# Mutations at the interface of a nanobody and a bacterial ABM domain-containing protein

Target, a bacterial ABM domain-containing protein (possibly a single domain of it): MAILMIHDVSDGRLAEYDRVIKALEAAGQGNPPGRLSHVAARKGDGYLVVDVWESQEAFDRFGQTLVPLLEQAGGRVPTPQIHPVHNVIKGA

Starting nanobody (VHH): QVQLQESGGGLVQAGGSLRLSCVASGRLSAWSRLVWFRQAPGKERKFVAAIEFSRTEYAESVKGRFTISRDNAKNTVHLQMNSLKPEDTAVYYCHSYNLLTDEHYWGKGTQVTVSS

Here is the predicted structure of the unmutated complex.
């Protein structure tokens, strides 16, 4: 079952996000198995990440790498929202 | 569903040490808060120590004597108990709280008895 993952990090900064992305790339996880899409956007002074994952299990495996990197970059670990995917419509 | 099983309890003399372990039956989420509680006879269950990501918390009565640690590869959380006192006598419980799902899991407990 595909899932929608949302990190709404109102107390974070894009520099933290960038550090995490670089660290993931360095760990060989820049394109982790099972992530179908990744979008990051500026939202106010913080940032928003929206992912689609092919399954909860794929995200959970990725979480073992992601969580320490989130903590190293921002000093805390934001908790994402998780929802079952109902529909996906891709652009042209 | 996660099942937790504590081990390492027993009888020890005051001033001694014990190492408690809690093994999960499935992979614990990286977003899990892991907690040791204890319950003395006739008393309410009380917080002892917690680990959440890299952060640790301790009850004042155990600071400097107890150390909580986590081994994600083995799905295990530990409580190293040094300089034990008779007041530490209790059943020690492992607790897991999944921050993504709000699910709580409890172990069955392990008895620690500290004699003077």
């Amino acid at each position: 079952m595909a899932i929608l993952m949302i990190h709404d990090v109102s107390d974070g900064r894009l520099a933290e996000y960038d550090r995490v992305i670089k660290a993931l790339e360095a760990a060989g996880q820049g394109n982790p198995p099972g992530r179908l899409s990744h979008v990051a956007a500026r939202k106010g002074d913080g940032y928003l990440v929206v992912d689609v994952w092919e399954s909860q299990e794929a995200f959970d495996r990725f979480g073992q790498t992601l969580v320490p990197l989130l903590e190293q970059a921002g000093g805390r670990v934001p908790t994402p929202q998780i929802h079952p995917v109902h529909n996906v419509i891709k652009g042209a | 569903q996660v099942q937790l099983q504590e081990s390492g309890g027993g009888l020890v003399q005051a001033g001694g040490s014990l190492r408690l372990s809690c093994v999960a039956s499935g992979r614990l989420s990286a977003w899990s808060r892991l907690v040791w509680f204890r319950q003395a006879p006739g008393k309410e269950r009380k917080f002892v120590a917690a680990i959440e990501f890299s952060r640790t918390e301790y009850a004042e009565s155990v600071k400097g004597r107890f150390t909580i640690s986590r081994d994600n590869a083995k799905n295990t959380v530990h409580l190293q108990m040094n300089s034990l006192k008779p007041e530490d006598t209790a059943v020690y419980y492992c607790h897991s709280y999944n921050l993504l799902t709000d699910e709580h899991y409890w172990g069955k407990g392990t008895q620690v008895t500290v004699s003077s």

The site spans a helical stretch of the target, from F59 to E71, and the following loop, from G75 to P80. The binder initially meets it with CDR1 (R27, L28, A30, W31), CDR2 (F53, S54, R55) and CDR3 (L100). Residues are numbered sequentially along each chain, without an antibody numbering scheme.

All structures and binding outcomes here are computed, and none comes from an experiment. Each candidate is built from and compared with the reference, the best design so far, beginning with the starting nanobody.

## 1. F53I

The F53I variant shows much poorer predicted binding. In the reference, F53 of CDR2 rests against target V67 and V77, bridging helix and loop. With isoleucine, no reliable complex emerges. A shorter, branched side chain may be unable to cover both valines as the flat ring does.

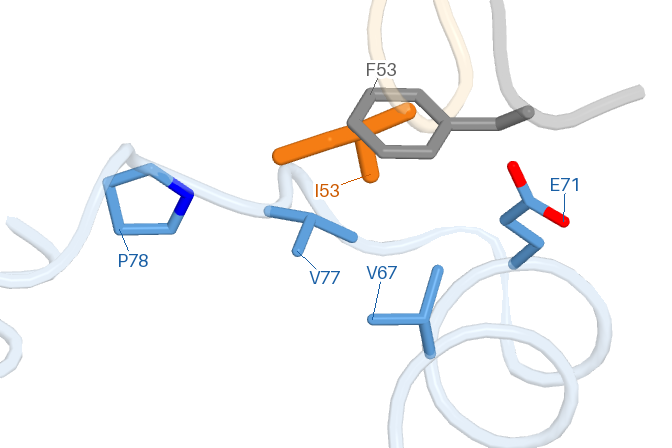
F53I beside target V67, E71, V77 and P78, with the old side chain gray, the new one orange and target residues blue. Dashes in these pictures mark polar contacts in a single prediction; the description keeps to bonds found in a majority of the models.

## 2. L100S

With L100S present, the binder's hold on the target is predicted to loosen. The CDR3 leucine touches target F59 and P80, whereas serine keeps only P80, and the backbone hydrogen bond from binder L28 to target Q64 also disappears. Serine is probably too small to cover this nonpolar patch.

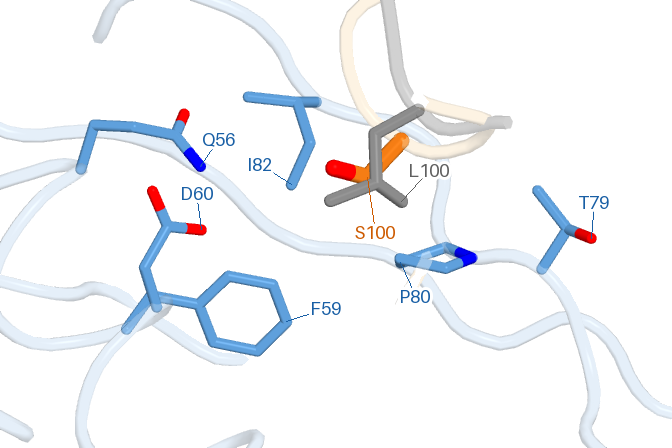
L100S with target Q56, F59, D60, T79, P80 and I82.

## 3. S29T+S54R

Put simply, S29T+S54R makes the modelled binder stick far less tightly. S29 in CDR1 only grazes target Q64, but S54 in CDR2 hydrogen-bonds to target E71 through both backbone and hydroxyl. The variant has no dependable pose. Arginine may be too long to preserve that close pairing despite its complementary charge, although this candidate cannot separate the mutations.

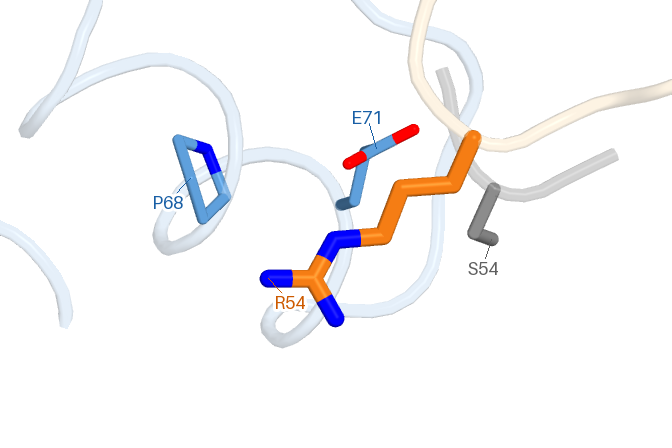
S54R near target P68 and E71.

## 4. F53L

The F53L variant shows much weaker computed binding. The ring's contact with target V67 and V77 gives way to an uncertain placement of the whole binder. Leucine, like isoleucine, is nonpolar, so hydrophobicity alone appears insufficient here.

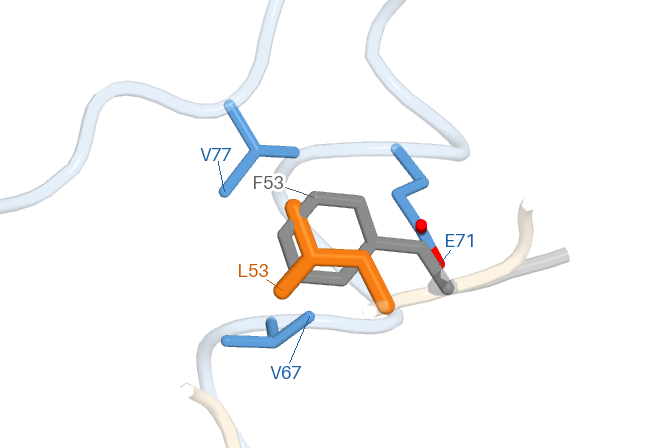
F53L among target V67, E71 and V77.

## 5. S29N+F53M

Once S29N+F53M is introduced, the binder's grip is expected to weaken. M53 still reaches target V67 and V77, and N29 leans on target D60, where serine had skimmed Q64. However, binder L28 and A30 lose their contacts with Q64, and binder R55 loses its hydrogen bond to the backbone of target G75. Flexible methionine may partly replace the ring, but either mutation could cause these wider losses.

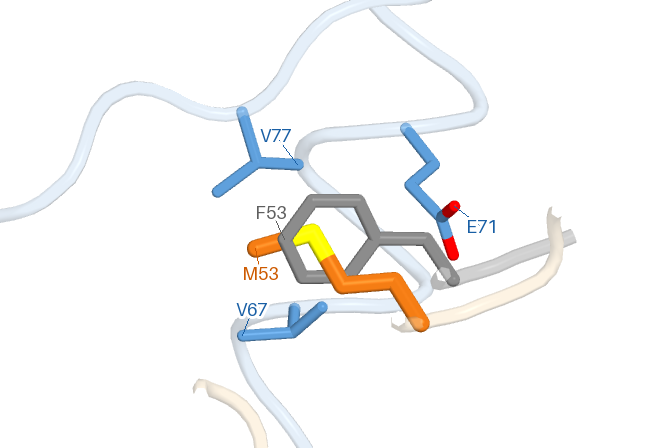
F53M alongside target V67, E71 and V77.

## 6. W31K+L99S

In short, W31K+L99S leaves the binder sticking far less tightly in the prediction, with no trustworthy pose. W31 of CDR1 lies at the centre of the reference interface, against target F59, G63, V67, V77, T79 and P80, and hydrogen-bonds to the P78 backbone. L99 of CDR3 merely brushes target T79. Replacing a broad indole with charged lysine in this largely nonpolar pocket is the likelier cause, though it is not tested alone.

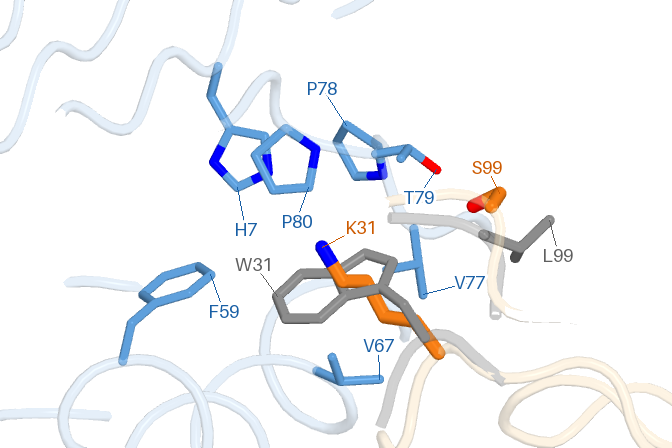
W31K+L99S, laid onto the reference pose, with target H7, F59, V67, V77, P78, T79 and P80.

## 7. R27L+R55K

The R27L+R55K variant shows better predicted binding. In CDR1, R27 lies against target Q64, whereas L27 settles on D60 and R61. In CDR2, K55 gives up the arginine's hydrogen bond to the target G75 backbone and its contact with R76, retaining only a light touch on E71 and G75.

Leucine may suit the aliphatic portions of the helix side chains while removing a positive charge near target R61, but the individual contributions are unresolved. Both mutations are carried forward in the new reference.

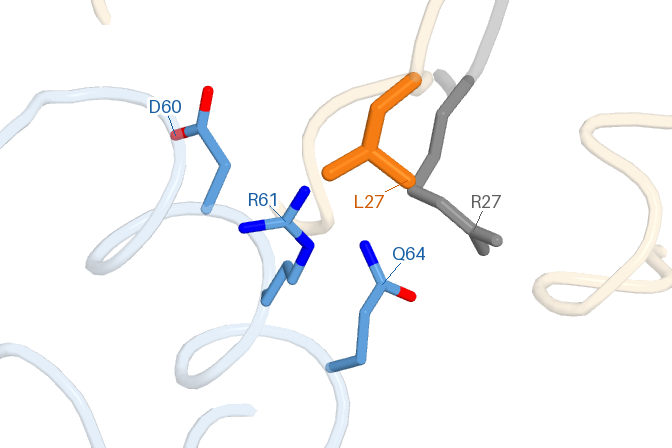
R27L against target D60, R61 and Q64.

## 8. L100F

With L100F in place, the predicted hold on the target loosens sharply. L100 contacts target P80 in the current reference, while the phenylalanine variant cannot be placed with confidence. A wide, rigid ring may fit poorly beside the proline.

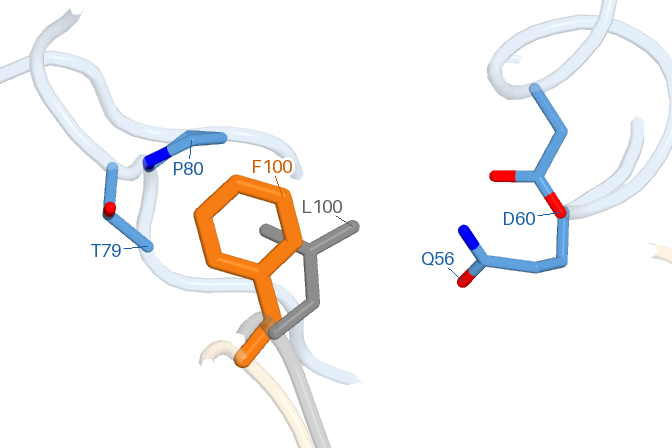
L100F, laid onto the reference pose, near target Q56, D60, T79 and P80.

## 9. K55Y+L99I

Simply stated, K55Y+L99I makes the binder stick much less tightly in the model. Y55 forms a hydrogen bond to the backbone of target G75, which lysine only grazes, and I99 remains as marginal to target T79 as leucine. Meanwhile, binder A30 loses target Q64 and binder W31 loses target T79. The new bond accompanies a disturbance of CDR1, but the contacts do not reveal which mutation is responsible.

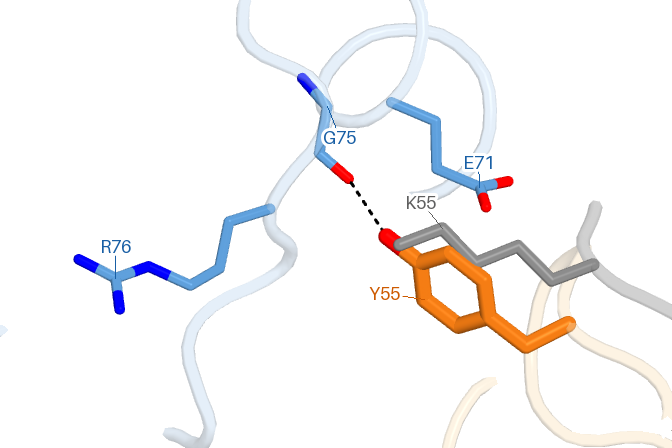
K55Y next to target E71, G75 and R76.

## 10. L28H+A30N

The L28H+A30N variant shows far poorer computed binding and no settled pose. In the reference CDR1, the L28 backbone hydrogen-bonds to target Q64, and A30 nestles against target G63, Q64 and V67. Glycine lets a partner approach a helix closely, so asparagine may be too large for alanine's place. Histidine could also alter the shape of CDR1.

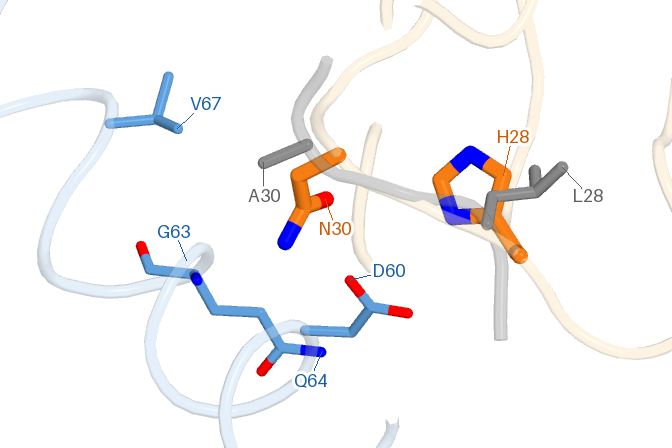
L28H+A30N by target D60, G63, Q64 and V67.

## 11. S29T

When S29T is present, the binder's hold is predicted to stay about the same, and serine is kept. Threonine brushes target D60 as well as Q64, without engaging either firmly. This tolerance points to S54R as the damaging mutation in candidate 3, although the reference has since changed.

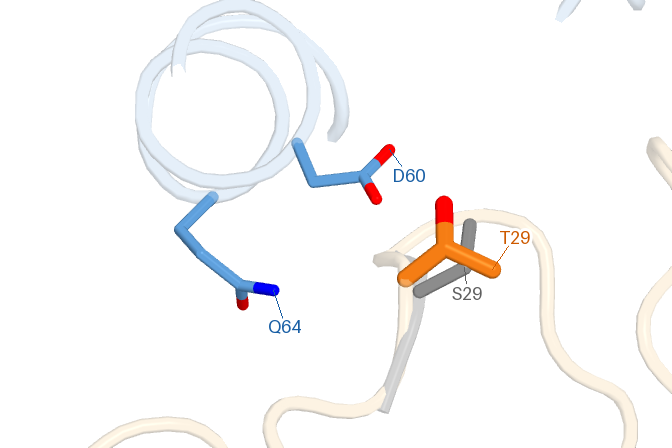
S29T close to target D60 and Q64.

## 12. F53R+L99Y

Put plainly, F53R+L99Y is predicted to make the binder stick far less tightly. No credible pose replaces the contacts of F53 with target V67 and V77 or the faint touch of L99 on target T79. A charged group probably suits the valines poorly, though the bulk of Y99 may also contribute.

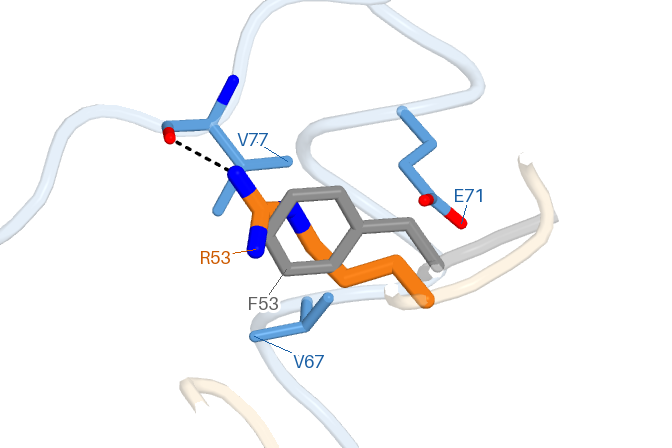
F53R facing target V67, E71 and V77.

## 13. F53Y+L100R

The F53Y+L100R variant shows stronger predicted binding. Y53 preserves the aromatic contact with target V67 and V77. R100 extends beyond the leucine's contact with target P80 to reach T79 and I82, and binder W31 gains target L66. Arginine's long, flexible stem may lie along this surface in a way that phenylalanine cannot. Neither mutation can be credited separately, and both enter the reference.

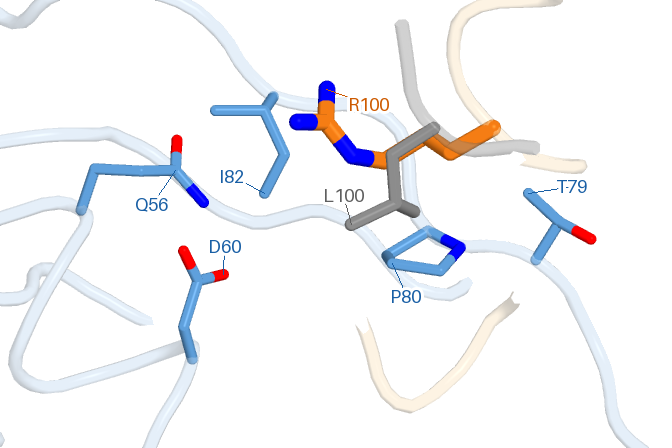
L100R with target Q56, D60, T79, P80 and I82.

## 14. R100I

With R100I added, the computed hold on the target tightens. Isoleucine retains target P80 and I82 while giving up T79, so the positive charge is evidently dispensable. A compact aliphatic side chain plausibly matches these nonpolar residues better, without placing a charge against them. This candidate becomes the reference.

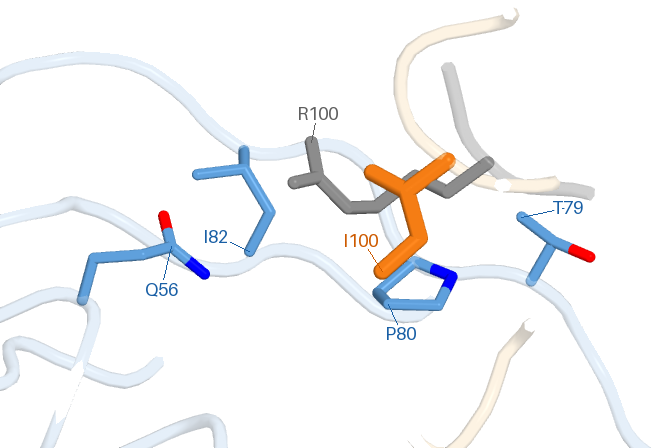
R100I beside target Q56, T79, P80 and I82.

## 15. L27P

In brief, L27P makes the modelled binder stick less tightly. The leucine's contacts with target D60 and R61 vanish, proline finds no lasting partner, and binder I100 loses target I82. Proline has little reach and constrains the backbone, which may shift how the binder sits. The result supports a useful role for L27.

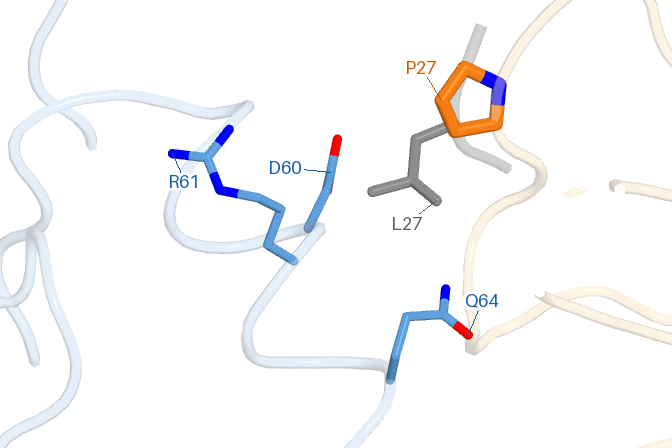
L27P near target D60, R61 and Q64.

## 16. S29I+S54R

The S29I+S54R variant shows much poorer predicted binding. The reference has S29 skimming target Q64 and S54 hydrogen-bonded to target E71, whereas the variant yields no reliable complex. As in candidate 3, arginine probably disrupts the close fit to E71, though an effect of I29 cannot be excluded.

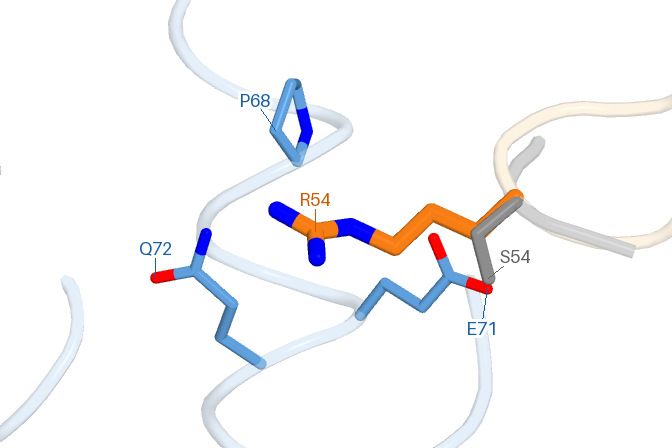
S54R, laid onto the reference pose, with target P68, E71 and Q72.

## Final design

The best design is candidate 14, which carries R27L+F53Y+R55K+L100I relative to the start. Its predicted binding is far better than that of the starting nanobody, and its interface is modelled with confidence.

Final sequence: QVQLQESGGGLVQAGGSLRLSCVASGLLSAWSRLVWFRQAPGKERKFVAAIEYSKTEYAESVKGRFTISRDNAKNTVHLQMNSLKPEDTAVYYCHSYNLITDEHYWGKGTQVTVSS

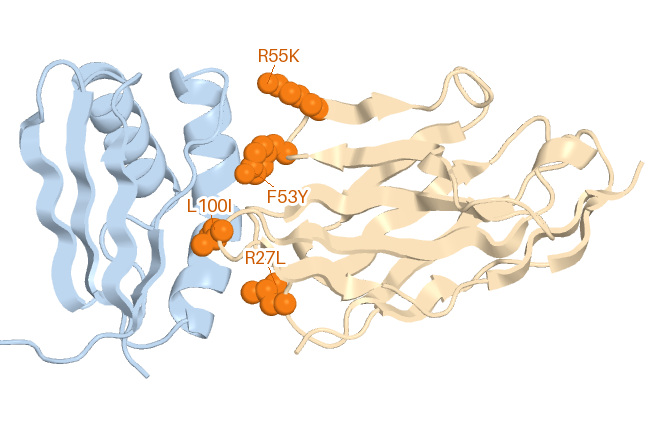
The whole final complex, with the target pale blue, the binder pale orange and side chains that differ from the start as orange spheres.

## What the target asks of a binder

The predictions favor an aromatic centre. Binder W31 contacts target F59, G63, L66, V67, V77 and P80 and hydrogen-bonds to the P78 backbone, while phenylalanine or tyrosine at binder position 53 covers target V67 and V77. Medium-sized aliphatic residues suit the flanks, with L27 on target D60 and R61, and I100 on target P80 and I82.

Near the helix, the models favor small side chains and precise hydrogen bonds. Binder A30 fits against target G63, and binder S54 pairs with target E71. Target Q64 bonds to the backbone of binder L28 and, in the final model, to framework N72. Binder position 29 accepts serine or threonine, and the hydrogen bond from position 55 to target G75 appears dispensable.

The clearest substitutions to avoid in the binder are isoleucine or leucine at 53, serine or phenylalanine at 100, and proline at 27. Evidence from paired mutations also argues, less directly, against replacing W31, enlarging A30, or placing arginine at 53 or 54.